Researcher: An exposed methionine sits on a strand of the target, with aromatic rings from a nanobody gathered around it. The target is a glutaredoxin-dependent arsenate reductase from Bacteroidota.

Target sequence: MITIYHNPRCQKSRAALTYIESIGDAIMVVDYLKTPPTITEIKSILKKLKIKPENLIRTKEELYKSTFKGKQFTDEQWIKILSEHPILIERPIILKGTYGVIGRDEESLKKIH

Starting nanobody: QVQLVESGGRLVQTGGSLRLSCAASGDTISSYAMGWFRQAPGKEREFVAAISSSGGRPYYADSVAGRFTISRDNAKNTVALQMNSLKPEDTAIYYCAAGRRPVRFGTEFYWGQGTQVTVSS

Structure prediction before any mutation:
């Protein structure tokens, strides 16, 4: 099964969903803004993506710029911030088995087969 | 307006078998993809099995492939999960879900209340 953390208002998120539908596997669509990921879920995402929590942040968001930019937090603190403020989570996140990608370009999407 | 009710969860020994059933009401399941998910204490809900609306094609998580069998009975409006060669790691609450074609589930779709399966050593 392929899981996508999806924002239907985001063109790149919609394009990624179309791509993973073409693979022919079962799909779980998570509307992460309506059903925010838990701390445990974010830890699992980061493990599969093999990135630090800071690399999951949308730095273009006004909330980031006004409240969090320039501050130093631990990985655990960033994970809590992301769980409390899901708008800060970069999208789309695509997970399959033990790995995942942030599917914002064709090269990244092709890593999901 | 689909309502889903799981049944058949109980305590079984390692190596045992168990059959879960999901009864649907309020709508027919014929146009829905149907699935089973599970959640162990302290873990995220994980995919177990799905069956498409057209052709009845099954899909399985790697951890259960060859041990579990999903089936649907559109005339009875039910979905079943036959679980063989049960292991302690199969211990979880099992949830039935109704999704969209081809085989797509989401947090906004219909979910049952769950049935507890416990596999003892």
């Amino acid at each position: 099964m392929i899981t996508i953390y999806h924002n239907p208002r985001c063109q790149k998120s919609r394009a990624a969903l179309t791509y993973i539908e073409s693979i022919g596997d079962a799909i779980m669509v998570v509307d992460y803004l309506k059903t925010p990921p838990t701390i445990t879920e974010i830890k699992s995402i980061l493990k599969k993506l093999k990135i630090k929590p800071e690399n999951l942040i949308r730095t273009k968001e006004e909330l980031y710029k006004s409240t969090f930019k320039g501050k130093q937090f631990t990985d655990e603190q960033w994970i809590k911030i992301l769980s409390e403020h899901p708008i800060l989570i970069e999208r789309p996140i695509i997970l399959k088995g033990t790995y995942g990608v942030i599917g914002r370009d064709e090269e990244s999407l092709k890593k999901i087969h | 307006q689909v309502q889903l009710v799981e049944s058949g969860g109980r305590l079984v020994q390692t190596g045992g078998s168990l059959r879960l059933s999901c009864a649907a009401s309020g709508d027919t399941i014929s146009s829905y993809a149907m699935g089973w998910f599970r959640q162990a204490p302290g873990k995220e809900r994980e995919f177990v099995a799905a069956i498409s609306s057209s052709g009845g094609r099954p899909y399985y998580a790697d951890s259960v492939a060859g041990r579990f069998t999903i089936s649907r009975d559109n005339a009875k409006n039910t979905v079943a999960l036959q679980m063989n060669s049960l292991k302690p790691e199969d211990t979880a609450i099992y949830y039935c879900a109704a999704g969209r074609r081809p085989v797509r589930f989401g947090t906004e779709f219909y979910w049952g209340q769950g049935t507890q399966v416990t596999v003892s050593s």

How do they meet?

Modeller: All structures and binding outcomes here are computed, and none is measured. Numbering runs sequentially along each chain, without an antibody scheme. The binder's CDR3 pairs backbone to backbone with target I27 and V29, while binder F37, F105 and W111 surround that methionine, M28. CDR2 lies by target D25 and A26.

Researcher: The first trial is R104N. In CDR3, binder R104 forms a salt bridge with target E21 and rests against V29. Does the variant gain or lose predicted affinity?

Modeller: It loses a great deal, and no reliable placement emerges. Asparagine is short and neutral, so it probably cannot replace the charge pairing with E21 on the target's helix.

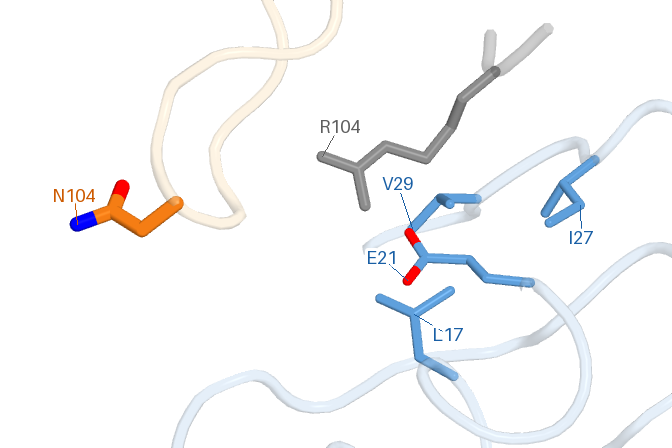
R104N laid onto the earlier pose, with the old side chain gray, the new one orange, and target L17, E21, I27 and V29 blue. Each close-up shows one of several predicted models, with close polar atoms joined by dashes; the text follows the consensus of the predictions, so the two can differ.

Researcher: Next is T107N, also in CDR3. The threonine shares a backbone hydrogen bond with target V29 and touches V30 and T35. Where does the variant land relative to the running best?

Modeller: Above it in predicted binding, so it becomes the running best. N107 only grazes target V29, V30, D31 and T35, so the contacts do not explain the gain.

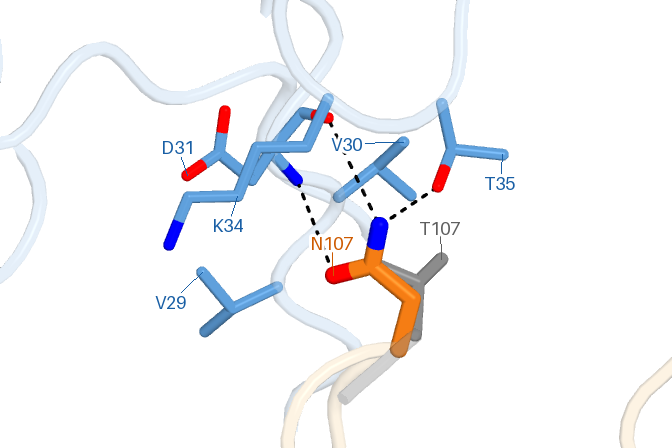
T107N beside target V29, V30, D31, K34 and T35.

Researcher: R104I/F105Y changes the arginine paired with target E21 and the phenylalanine that covers M28 and bonds through its backbone to I27 and V29. Is predicted binding lower or higher?

Modeller: Much lower, with no dependable pose. Isoleucine cannot form a salt bridge, and tyrosine adds a hydroxyl near a greasy surface. Either could be responsible.

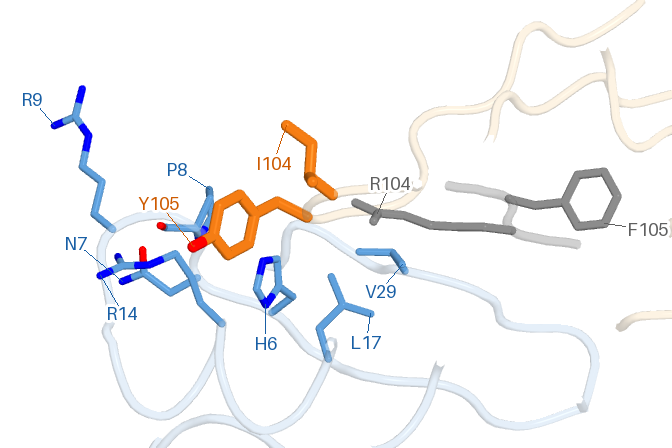
R104I/F105Y laid onto the earlier pose, near target H6, R14, L17 and V29.

Researcher: Now Y59D/G106L. Binder Y59, in CDR2, lies against target D25 and A26 and hydrogen-bonds to the G24 backbone. G106, in CDR3, skims M28 and V29. Does this variant retain less predicted affinity than the running best?

Modeller: Yes, far less, and its position is unresolved. Aspartate may be repelled by target D25, or leucine may crowd the strand. The trial cannot separate these possibilities.

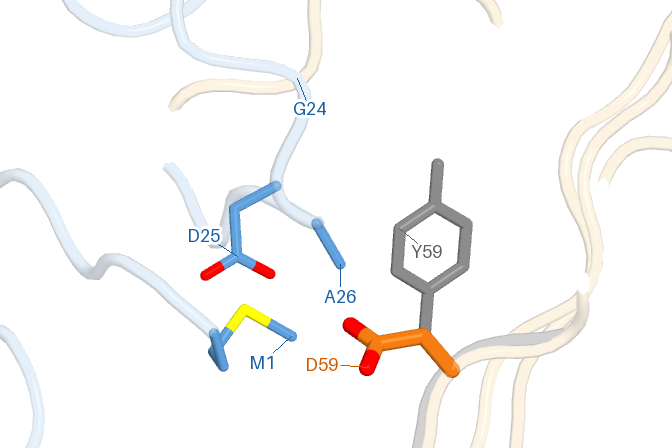
Y59D laid onto the earlier pose, by target M1, G24, D25 and A26.

Researcher: Suppose N107E replaces the asparagine that lightly meets target V29, V30, D31 and T35. What happens to binding?

Modeller: Predicted binding decreases sharply, and the binder finds no convincing fit. A longer, negative side chain near target D31 plausibly suits this spot less than neutral threonine or asparagine.

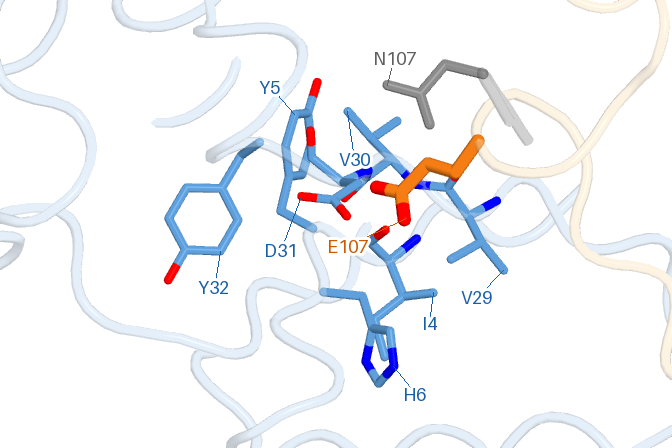
N107E laid onto the earlier pose, near target V29, V30, D31 and Y32.

Researcher: F105W enlarges the binder ring on target M28, at a residue whose backbone pairs with I27 and V29. Is affinity gained or lost?

Modeller: Much of the predicted affinity is lost, along with any trustworthy pose. The bulkier indole may keep the backbones from lining up.

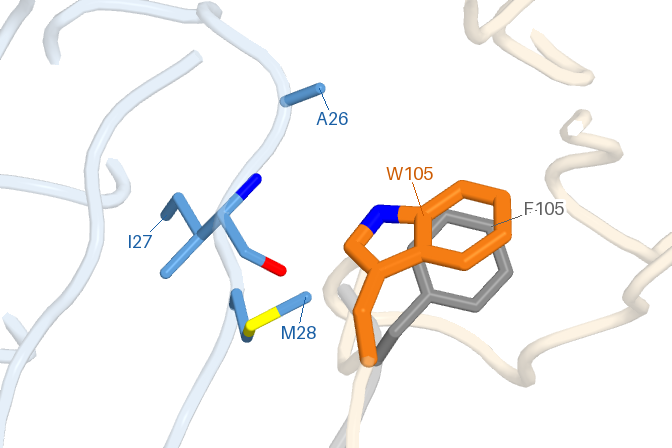
F105W with target A26, I27 and M28.

Researcher: R57S/Y59G shortens CDR2 side chains. R57 just reaches target G24, while Y59 bonds to the G24 backbone and covers D25 and A26. Where does this land?

Modeller: Far below the running best in the predictions, with no settled placement. Losing the tyrosine's ring could uncover the target loop, though the arginine change may also contribute.

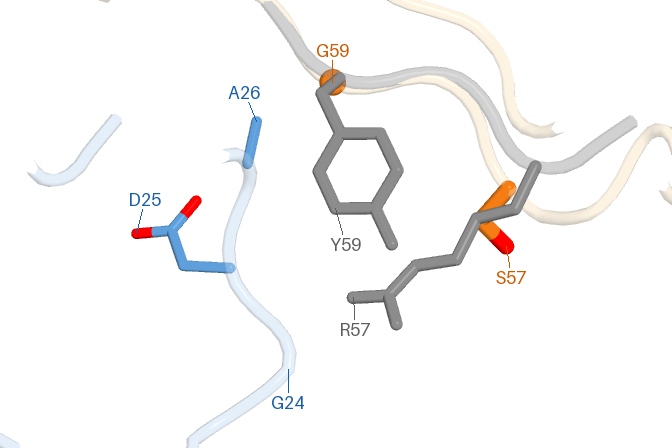
R57S/Y59G laid onto the earlier pose, beside target G24, D25 and A26.

Researcher: G106D gives a side chain to the binder glycine that skims target M28 and V29. Is binding lower or higher afterward?

Modeller: Higher, as modelled, and the change joins T107N in the running best. D106 itself still makes only faint contact with those residues. However, binder N107 gains a backbone hydrogen bond to target V29, and binder E108 now meets K34. Aspartate is less flexible than glycine and may hold the loop in a shape that suits the strand.

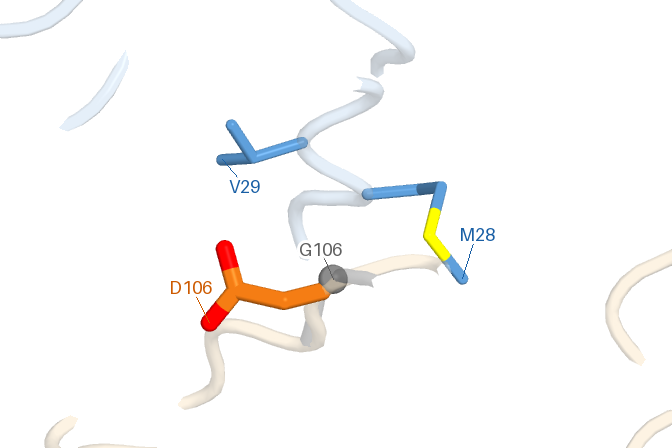
G106D next to target M28 and V29.

Researcher: R104I now comes alone, replacing the arginine that pairs with target E21 and leans on V29. Does it retain less affinity?

Modeller: Yes, far less is predicted, and the docking is uncertain. Isoleucine is hydrophobic like V29 but offers E21 no charge. This change is damaging even without F105Y.

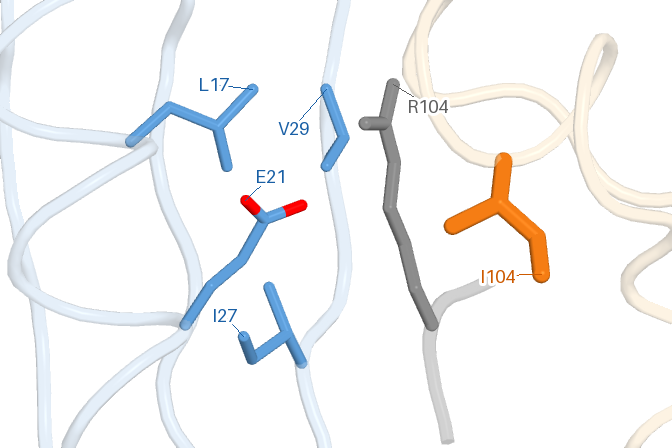
R104I laid onto the earlier pose, among target L17, E21, I27 and V29.

Researcher: Take V103N. This CDR3 valine sits against target A26 and shares a backbone hydrogen bond with I27. What happens to binding?

Modeller: It decreases greatly in the prediction. Yet N103 keeps those contacts and adds hydrogen bonds to the backbone of target G24 and D25, so the contacts alone do not account for the loss. Perhaps shedding water from the amide costs more than the bonds repay, or valine's preference for a strand shape matters.

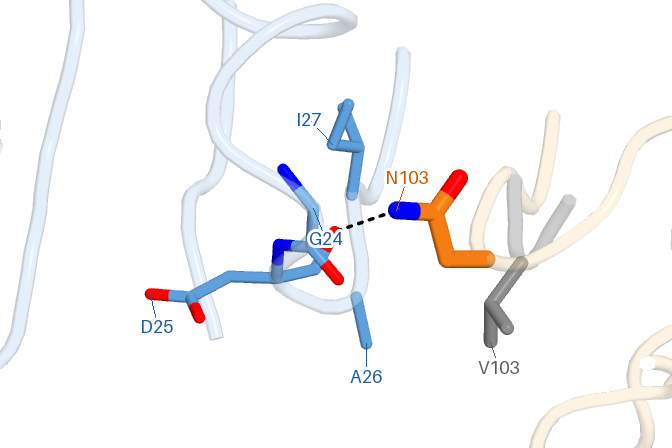
V103N with target G24, D25, A26 and I27.

Researcher: R104V puts a small branched residue where the arginine spans target V29 and E21. Does it gain or lose affinity?

Modeller: It is predicted to lose heavily, with no credible pose. Valine favors strands, but that apparently cannot make up for arginine's reach and charge.

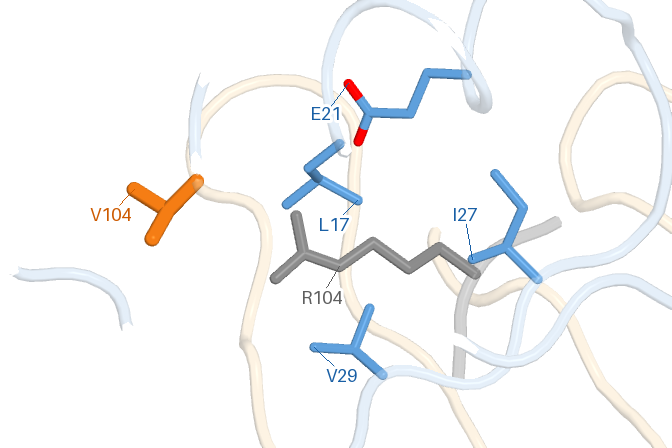
R104V laid onto the earlier pose, with target L17, E21, I27 and V29.

Researcher: Next is Y59W/E108Y. Binder Y59 rests on target D25 and A26, while E108, in CDR3, touches K34 and hydrogen-bonds to T35. Where does the variant land?

Modeller: Well below the running best in computed binding, and it cannot be placed reliably. Tryptophan may be too large for the target loop, and tyrosine removes a negative charge beside K34. Neither effect is isolated.

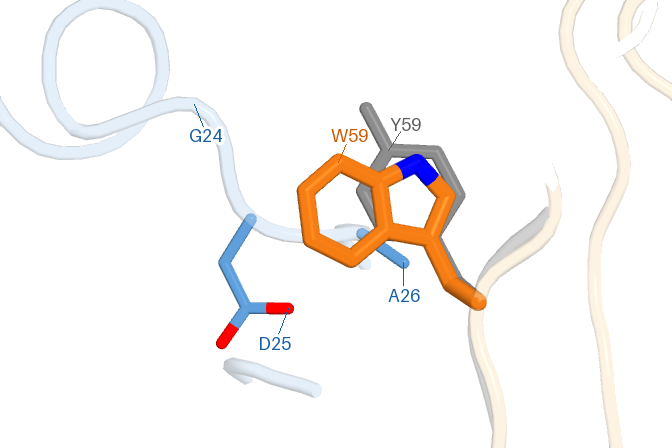
Y59W laid onto the earlier pose, by target G24, D25 and A26.

Researcher: R57M/F105W changes the arginine grazing target G24 and the phenylalanine that lies on M28 and pairs with I27 and V29. Is binding lower or higher?

Modeller: Predicted binding is far lower, with no clear pose. F105W was harmful alone and may be enough to explain this, leaving the methionine's effect unknown.

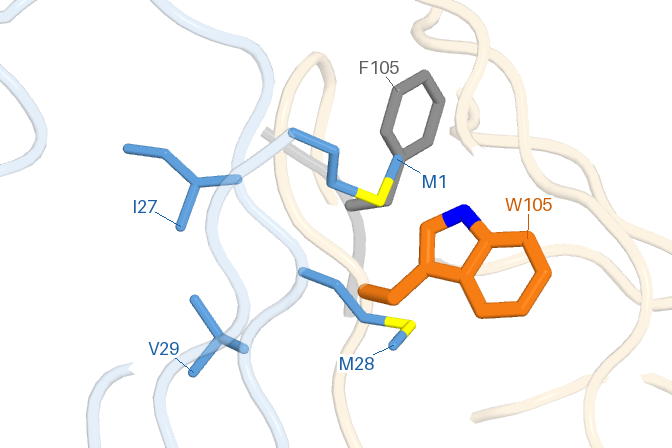
F105W near target M1, I27, M28 and V29.

Researcher: R57Y changes only that CDR2 arginine, with its light touch on target G24. Does the variant retain less affinity?

Modeller: Yes, much less by prediction. The binder shifts position, and Y57 makes no consistent contact with the target. The arginine's faint contact does not explain such a drop, though its charge might help near target D25.

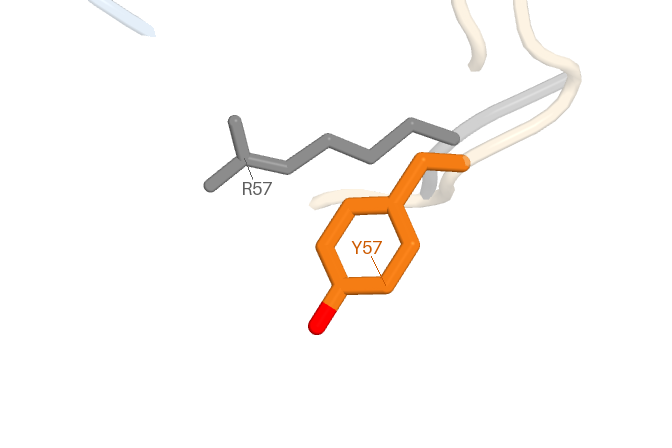
R57Y with the old binder laid onto the new pose, where no target residue is close enough to be drawn.

Researcher: Consider N107T/E108D. Binder N107 now pairs with the target V29 backbone, touches V30, and hydrogen-bonds to T35 and the D31 backbone. E108 touches K34 and bonds to T35. What happens to binding?

Modeller: Predicted binding increases, making this the running best. T107 keeps the bonds to V29 and D31 and nestles against M28 and V30. D108 forms a salt bridge with target K34, although it also lies near the like charge of D31. The bonds to T35 disappear, and binder D106 settles against V29. The shorter acid may meet the lysine better while threonine fits the strand, but neither change can take the credit alone.

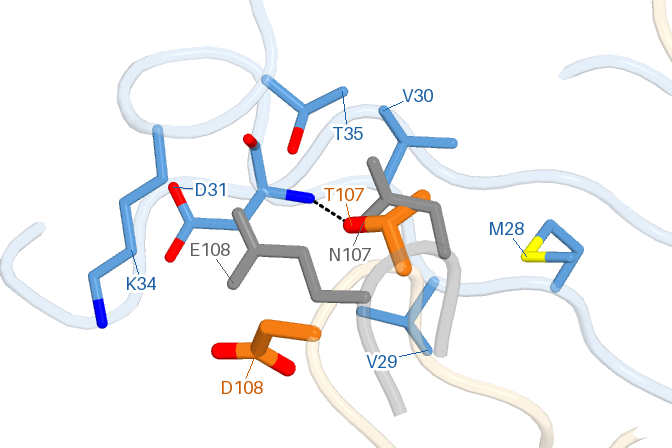
N107T/E108D along target M28, V29, V30, D31, K34 and T35.

Researcher: R104L puts leucine in place of the arginine that bridges to target E21 and lies on V29. Is affinity gained or lost?

Modeller: The predicted loss is large, and no pose is convincing. Like asparagine, isoleucine and valine, leucine leaves E21 without its partner, which is the likeliest shared cause.

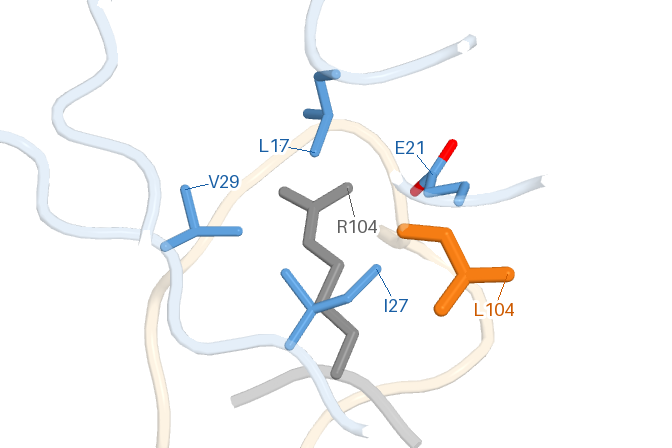
R104L laid onto the earlier pose, near target L17, E21, I27 and V29.

Researcher: Which design is best overall?

Modeller: The one from the N107T/E108D trial. With threonine restored at 107, it differs from the start by G106D/E108D. Its predicted binding is far better than the start's, and its interface is modelled with confidence.

Final sequence: QVQLVESGGRLVQTGGSLRLSCAASGDTISSYAMGWFRQAPGKEREFVAAISSSGGRPYYADSVAGRFTISRDNAKNTVALQMNSLKPEDTAIYYCAAGRRPVRFDTDFYWGQGTQVTVSS

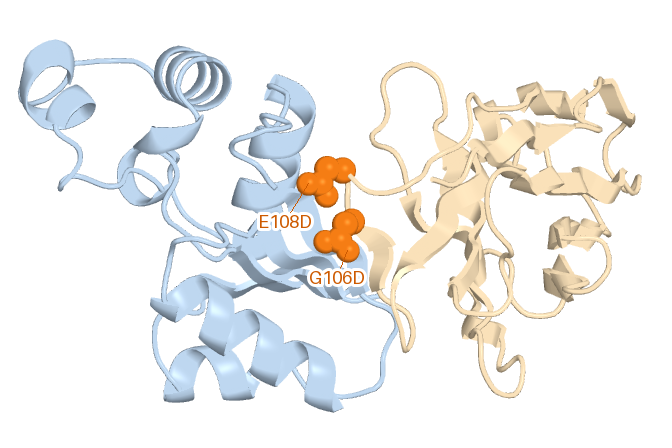
The final complex, with the target pale blue, the binder pale orange, and side chains that differ from the start as orange spheres.

Researcher: What does this target want from a binder?

Modeller: The predictions favor a CDR3 that pairs with the target's strand at I27 and V29 through binder positions 103, 105 and 107. They favor valine at 103, arginine at 104 to reach target E21, and phenylalanine at 105. Aspartate suits 106, and a small neutral polar residue suits 107, with threonine there accompanied by aspartate at 108 facing target K34.

Outside CDR3, binder F37, F47 and W111 cover the target's M1 and M28, though no trial tests them. R57 and Y59 are best kept, with the caveat that Y59 never changes alone. The predictions argue against uncharged replacements at 104, tryptophan at 105, glutamate at 107, tyrosine at 57, and asparagine at 103, even with the extra hydrogen bonds it brings.